Interviewer: The starting design is a 94-residue minibinder: SALERRAEELFEEMEITDEKIRKEAIKLLRELVEAGSEGEADRILDELLRVFGGQIAVVSRLVREILRLMGREEILAHAMEFLEREVKRNYMNQ

Its target is an N-acetyltransferase from Companilactobacillus: MELNHEDGRFYLEDNGKTIGELTYSKVEDNVISLDYTYVDEAYRGQGLAGRLFNAVVDFSDLKGLKIVPVCEYAKAAFENRPEIRFLLTENYQKLLKGEK

Predicted complex (target, then binder):
Amino acid sequence: MELNHEDGRFYLEDNGKTIGELTYSKVEDNVISLDYTYVDEAYRGQGLAGRLFNAVVDFSDLKGLKIVPVCEYAKAAFENRPEIRFLLTENYQKLLKGEK
Amino acid sequence: SALERRAEELFEEMEITDEKIRKEAIKLLRELVEAGSEGEADRILDELLRVFGGQIAVVSRLVREILRLMGREEILAHAMEFLEREVKRNYMNQ
């Protein structure tokens, strides 16, 4: 399975067939939203959504981008992994702590 | 020390609570600040990645914060190039 990147999208291919994707949008010069995560039913249970998520996390860090998680997968991922919450926008980090 | 104090603040923020991991990370970060060659820095960066289970963004944050604090701009530039290569290996190459 190959993990690929194009502007706004990380995706997984198996024998030329796209079987999973994570999409994101630029909402400010240094902020992206994580909009949609999908893995084909036949490929679930193999950690593929996690591969897509880790790719966008590493990409964001490399590019100096902050993240607003919109899709439910991304929201849960940041709730489960406090060590990467520093990549969230300051406003989103405050929401997680129940502030303001 | 300033290094240890800053590292402990980062660990608390990131909820890194395993004492063995925290101690090893501080040791490696101190060695990185003192690295005398790119090869030595590469070895230390590999060890940091292993300590944090391959979580490049976590290592990247620790390295940036500590090397900036300690004024090691040349090592910082090298470390960022190393970590960029690790990111590209993970999603641009199968």
């Amino acid at each position: 399975m190959e993990l690929n990147h194009e502007d706004g999208r990380f995706y997984l291919e198996d024998n030329g067939k796209t079987i999973g994707e994570l999409t994101y949008s630029k909402v400010e010069d240094n902020v992206i939203s994580l909009d949609y995560t999908y893995v084909d039913e036949a490929y679930r249970g193999q950690g593929l959504a996690g591969r897509l998520f880790n790719a966008v996390v590493d990409f964001s860090d490399l590019k100096g981008l902050k993240i607003v998680p919109v899709c439910e997968y991304a929201k849960a991922a940041f709730e489960n992994r406090p060590e990467i919450r520093f990549l969230l926008t300051e406003n989103y980090q405050k929401l997680l702590k129940g502030e303001k | 020390s300033a290094l240890e104090r800053r590292a402990e603040e980062l660990f608390e923020e990131m909820e890194i609570t395993d004492e063995k991991i925290r101690k090893e990370a501080i040791k490696l970060l101190r060695e990185l600040v003192e690295a005398g060659s790119e090869g030595e820095a590469d070895r230390i960066l590999d060890e940091l990645l292993r300590v944090f289970g391959g979580q490049i963004a976590v290592v990247s944050r620790l390295v940036r914060e500590i090397l900036r604090l300690m004024g090691r701009e040349e090592i910082l530039a090298h470390a960022m190039e190393f970590l960029e290569r690790e990111v590209k290996r993970n999603y641009m190459n199968q």

How does the binder sit?

Designer: Its fourth helix lies against target Asp58, Asp61, Glu83 and Phe86. Binder Met14 and Glu15 meet the target stretch from Pro82 to Phe86, while the fifth helix reaches target Leu62 and, through binder Tyr91, a patch around target Phe10 and Phe59. All structures and binding outcomes here are computed rather than measured.

Interviewer: The first round is A57L/V58L, in the fourth helix, where Ala57 touches target Asp61 and Val58 touches target Glu83. What is the expected outcome?

Designer: Probably much weaker binding. No reliable pose emerges. The leucines may crowd a close-fitting surface, though their effects can't be separated.

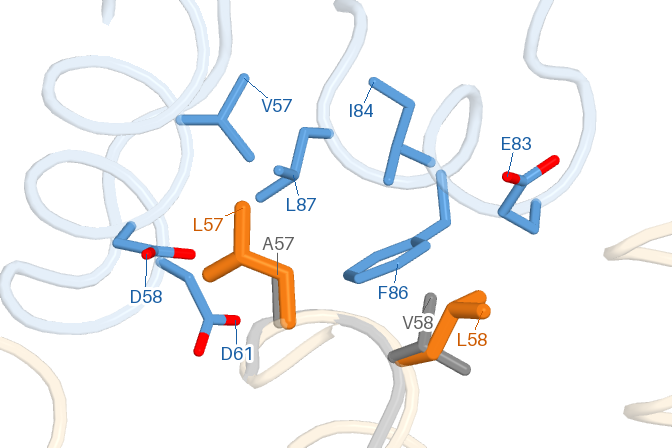
A57L/V58L laid onto the earlier pose near target Asp61 and Glu83, with old side chains gray, new ones orange and target residues blue. Dashes in these pictures mark polar contacts in a single prediction; the discussion ignores those that don't recur across predictions.

Interviewer: E84M replaces a fifth-helix glutamate resting against target Leu62. Is that enhancing, neutral or detrimental?

Designer: Detrimental, by prediction. Methionine still meets Leu62, but binder Glu15 loses its salt bridge to target Arg85, and binder Tyr91 leaves target Phe59. Such scattered losses suggest a shift in how the binder sits.

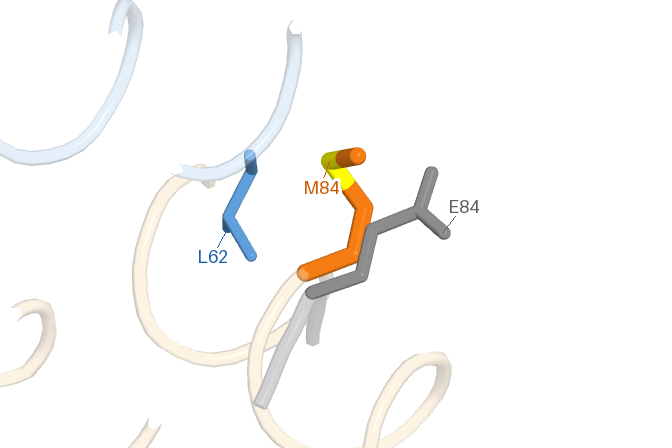
E84M beside target Leu62.

Interviewer: E15K reverses the charge of a loop residue that touches target Pro82 and pairs with target Arg85. Gain, loss or no change?

Designer: A predicted loss. Lysine keeps the Pro82 contact but gives up the salt bridge, and probably repels the arginine. A new hydrogen bond from binder Gln94 to target Asn4 apparently doesn't compensate.

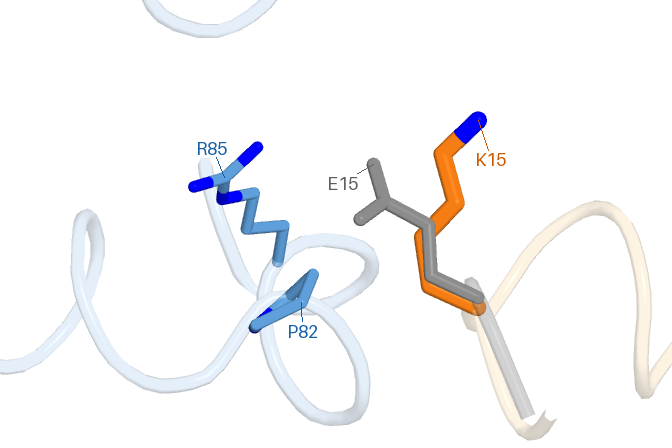
E15K near target Pro82 and Arg85.

Interviewer: A57Y/E84N changes the alanine against target Asp61 and the glutamate against target Leu62. What should we expect?

Designer: Greatly diminished binding is expected, with no dependable placement of the binder. The tyrosine ring may be too bulky, but the asparagine could contribute too.

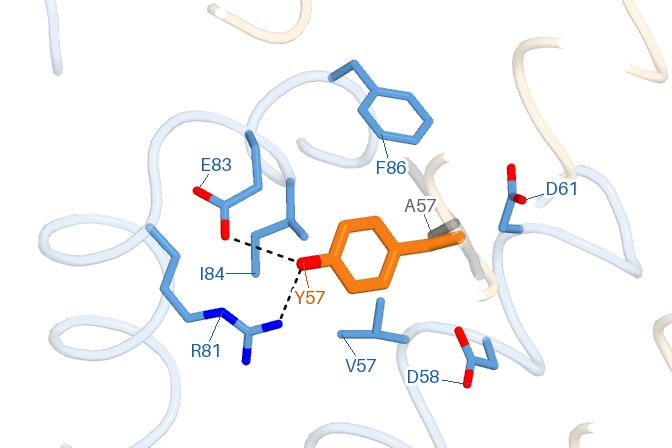
A57Y among target Val57, Asp58, Asp61 and Phe86.

Interviewer: How would you classify I56E/E84L? Ile56, in the fourth helix, lies against target Asp58, and Glu84 against target Leu62.

Designer: Strongly detrimental in the model, which finds no convincing pose. A glutamate beside target Asp58 plausibly brings charge repulsion, although this pair doesn't isolate it.

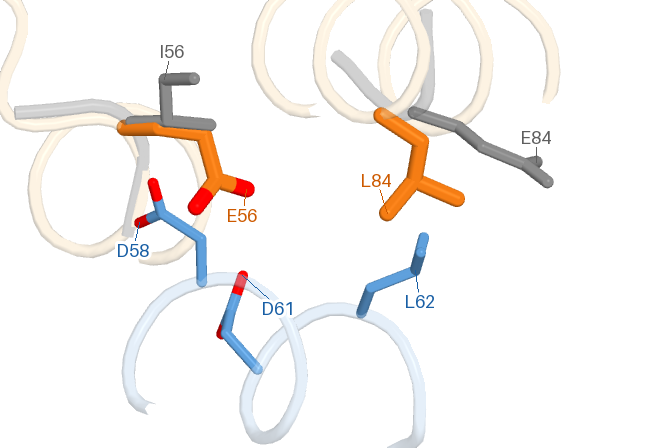
I56E/E84L laid onto the earlier pose beside target Asp58, Asp61 and Leu62.

Interviewer: E15G/A57V alters the partner of target Arg85 and the alanine on target Asp61. Does binding gain, lose or hold?

Designer: It is predicted to lose. Glycine has no salt bridge and only grazes target Pro82. Valine reaches target Val57, Asp61 and Phe86, but binder Met14 leaves Phe86 and binder Gln55 loses its hydrogen bond to target Arg81. Either the missing charge or displaced neighbours could be responsible.

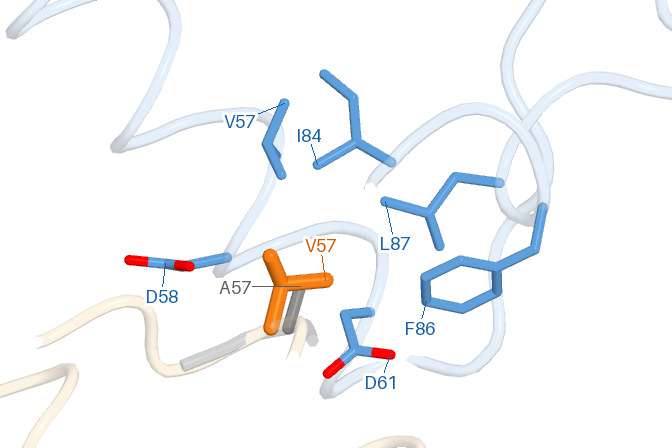
A57V near target Val57, Asp61 and Phe86.

Interviewer: E13A trims a first-helix glutamate that just brushes target Phe86. What is the expected result?

Designer: Probably about the same binding. Alanine makes no lasting target contact, and binder Tyr91 slips off target Phe59. Position 13 seems peripheral, and the mutation isn't kept.

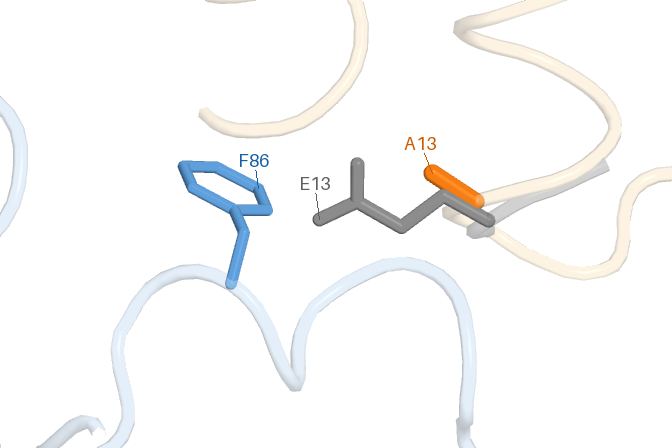
E13A near target Phe86.

Interviewer: E84F puts a ring where glutamate meets target Leu62. Enhancing, neutral or detrimental?

Designer: Severely detrimental to predicted affinity. Phenylalanine still touches Leu62, but binder Glu15 loses its salt bridge and binder Gln55 leaves target Glu83. As with methionine, a hydrophobic replacement may disturb the wider fit, even beside a leucine.

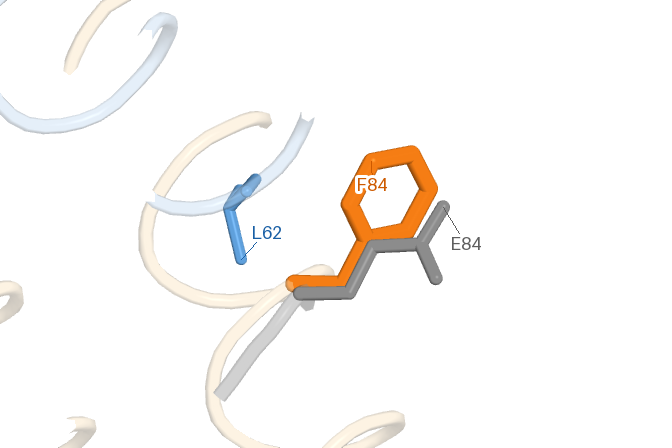
E84F beside target Leu62.

Interviewer: V87N changes a fifth-helix valine lying against target Asp58. Gain, loss or no change?

Designer: A large computed loss. Asparagine touches target Leu62 instead, while binder Glu15 and Tyr91 part from target Arg85 and Phe59 respectively. A polar amide probably suits this partly hydrophobic surface poorly.

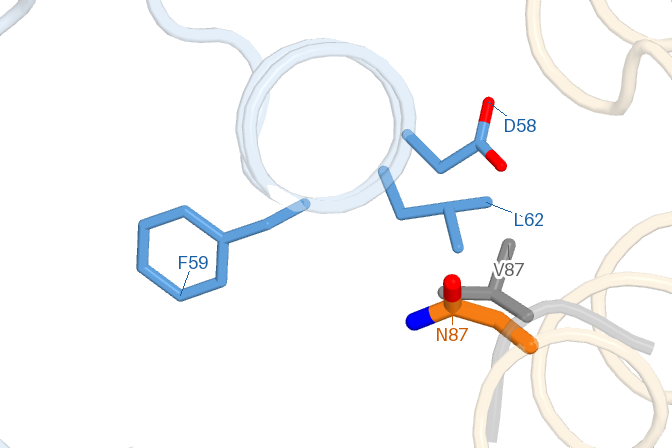
V87N near target Asp58, Phe59 and Leu62.

Interviewer: E15D/A57L shortens the acid paired with target Arg85 and enlarges the residue on target Asp61. What is the prediction?

Designer: Probably far weaker binding, with no trustworthy pose. Aspartate keeps the charge but has less reach. Leucine at binder position 57 is again a suspect, though again it isn't alone.

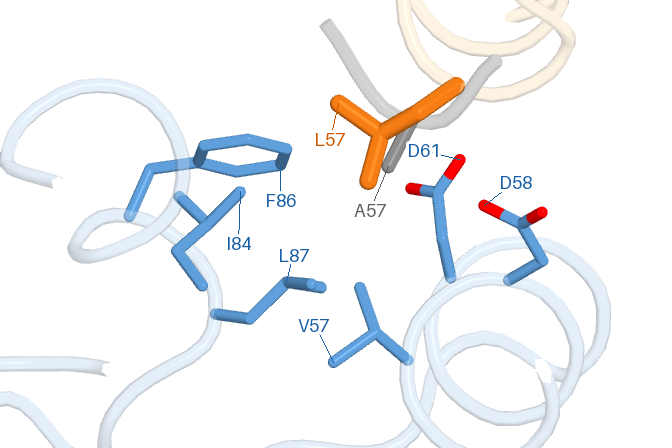
A57L among target Val57, Asp61, Ile84 and Phe86.

Interviewer: R64A removes a fourth-helix arginine that forms a salt bridge with target Asp61. How does that classify?

Designer: As detrimental to modelled binding. Alanine makes no stable contact with the target and the other contacts hold, so the lost charge pair is the likely cause.

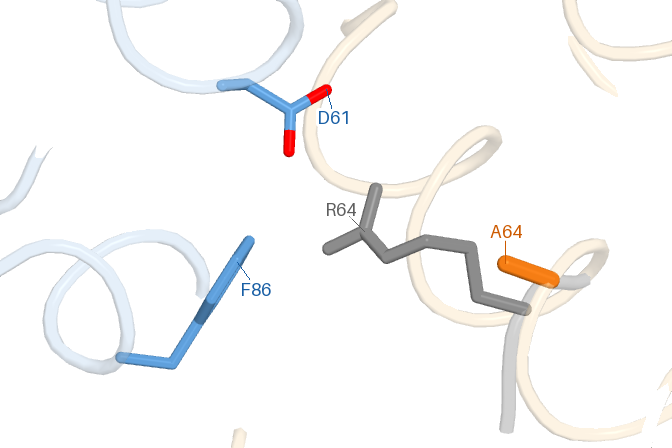
R64A near target Asp61 and Phe86.

Interviewer: A57Q changes only the alanine against target Asp61. A gain, a loss or neither?

Designer: A large predicted loss, and the binder has no well-defined pose. One mutation here is enough to do that, probably because a long polar side chain can't fit between the helices.

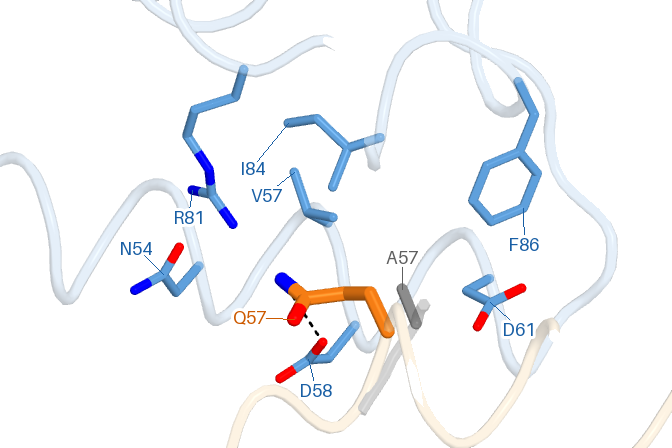
A57Q among target Val57, Asp58, Asp61 and Arg81.

Interviewer: The current lead is still the starting design. In R61H/M92F, fourth-helix Arg61 rests on target Phe86, while fifth-helix Met92 has no persistent target contact. What outcome is expected?

Designer: Probably improved binding, and on that prediction this becomes the current lead. Histidine keeps the Phe86 contact, and phenylalanine meets target His5 and Phe10. Binder Tyr91 moves from target His5, Phe10 and Phe59 to Asn54 and Ala55, and hydrogen-bonds to target Asp58. Histidine's compact ring or the rearranged aromatics might help, but neither mutation can take the credit alone.

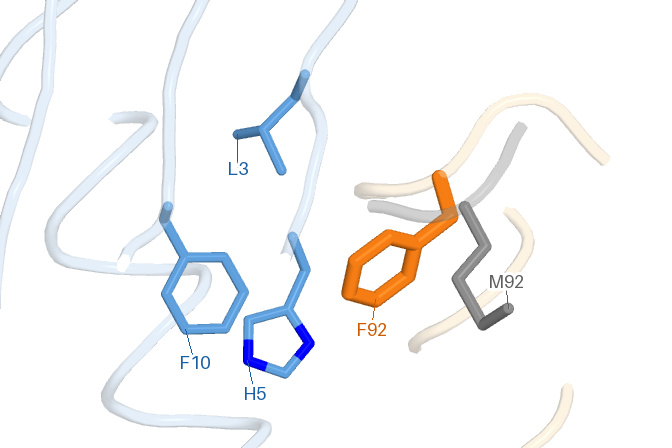
M92F beside target Leu3, His5 and Phe10.

Interviewer: In that lead, Ala57 touches target Asp61 and makes a backbone hydrogen bond to target Asp58. Is A57I enhancing, neutral or detrimental?

Designer: Detrimental, the model says. Isoleucine reaches target Val57, Asp61, Ile84, Phe86 and Leu87, yet the hydrogen bonds from binder Met14 to target Glu83 and binder Gln55 to target Arg81 disappear. The added bulk seems to wedge its neighbours away.

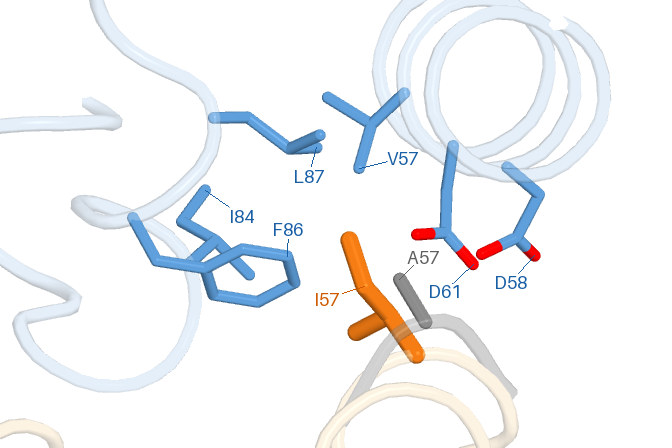
A57I among target Val57, Asp61, Ile84, Phe86 and Leu87.

Interviewer: F92A removes the current lead's ring from target His5 and Phe10. Gain, loss or no change?

Designer: Essentially no predicted change. Alanine touches target Glu2 and forms a backbone hydrogen bond with target Leu3. Binder Tyr91 returns to target Phe10, giving up its bond to target Asp58, so the two arrangements may be comparable.

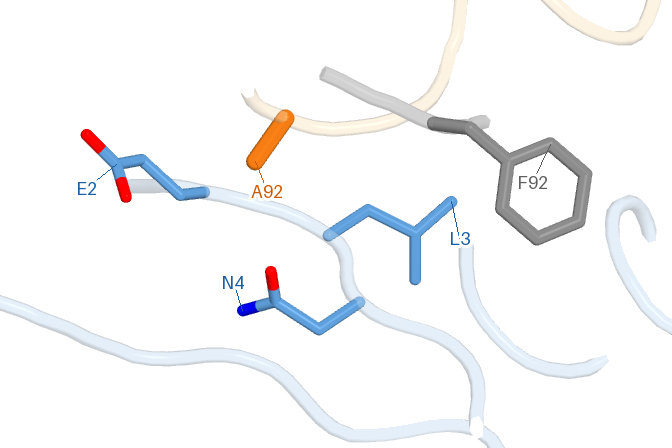
F92A near target Glu2, Leu3 and Asn4, with the old binder laid onto the new pose.

Interviewer: F92V puts a small branched side chain in place of that same ring on target His5 and Phe10. What do you expect?

Designer: Predicted binding is about unchanged, so Phe92 stays. Valine has no consistent target contact, and binder Tyr91 again covers target Phe10. The ring looks dispensable, which hints that R61H mattered in the earlier pair, though that mutation isn't seen by itself.

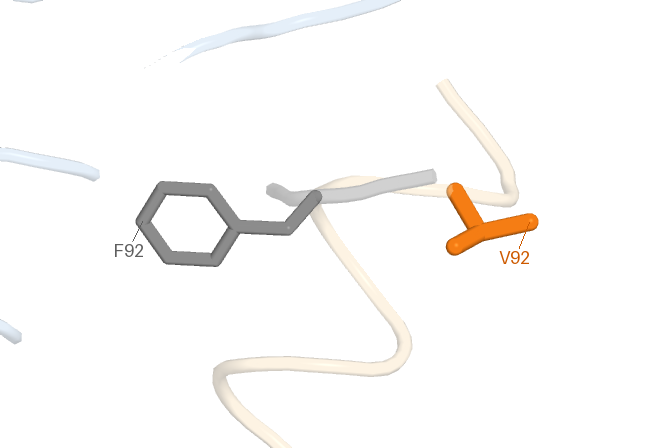
F92V, with the old binder laid onto the new pose and no target residue close enough to draw.

Interviewer: V87F enlarges the current lead's valine against target Asp58. How would you classify it?

Designer: Enhancing, by prediction, and it is kept. Phenylalanine retains Asp58 and adds target Phe10, Ala55, Phe59 and Leu62. The backbone of binder Asn90 hydrogen-bonds to target Arg51, and binder Tyr91 bonds to the backbone of target Asn54. The ring probably fills a hydrophobic hollow for which valine is too short and asparagine too polar.

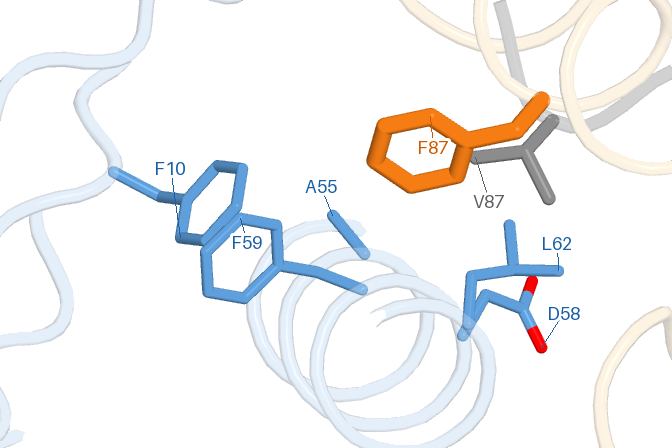
V87F among target Phe10, Ala55, Asp58, Phe59 and Leu62.

Interviewer: Which design is best overall?

Designer: The one carrying R61H/V87F/M92F, which has a confidently modelled interface and is predicted to bind far better than the start: SALERRAEELFEEMEITDEKIRKEAIKLLRELVEAGSEGEADRILDELLRVFGGQIAVVSHLVREILRLMGREEILAHAMEFLEREFKRNYFNQ

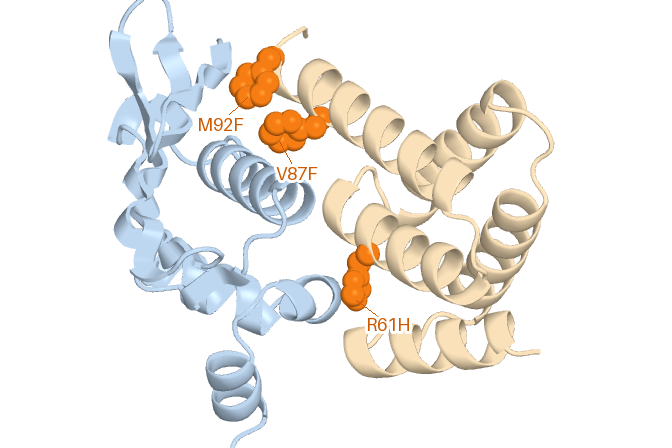
The final complex, with the target pale blue, the binder pale orange and the side chains of R61H/V87F/M92F as orange spheres.

Interviewer: So what does this target want from a binder?

Designer: The predictions favor a large hydrophobic ring at binder position 87, facing target Phe10, Ala55, Phe59 and Leu62, with binder Tyr91 alongside. At binder position 57 they favor alanine, since every larger residue fares worse, alone or paired, even when it touches more of the target.

They also favor complementary charges, with binder Glu15 opposite target Arg85 and binder Arg64 opposite target Asp61. Histidine at binder position 61 sits well against target Phe86, though its own contribution is uncertain, and binder position 92 accepts phenylalanine, alanine or valine.

They argue against a polar amide at binder position 87, hydrophobic replacements for binder Glu84 and, more tentatively, an acid in place of binder Ile56. Extra bulk appears to pay where the target has room for it and the surrounding hydrogen bonds and salt bridges survive.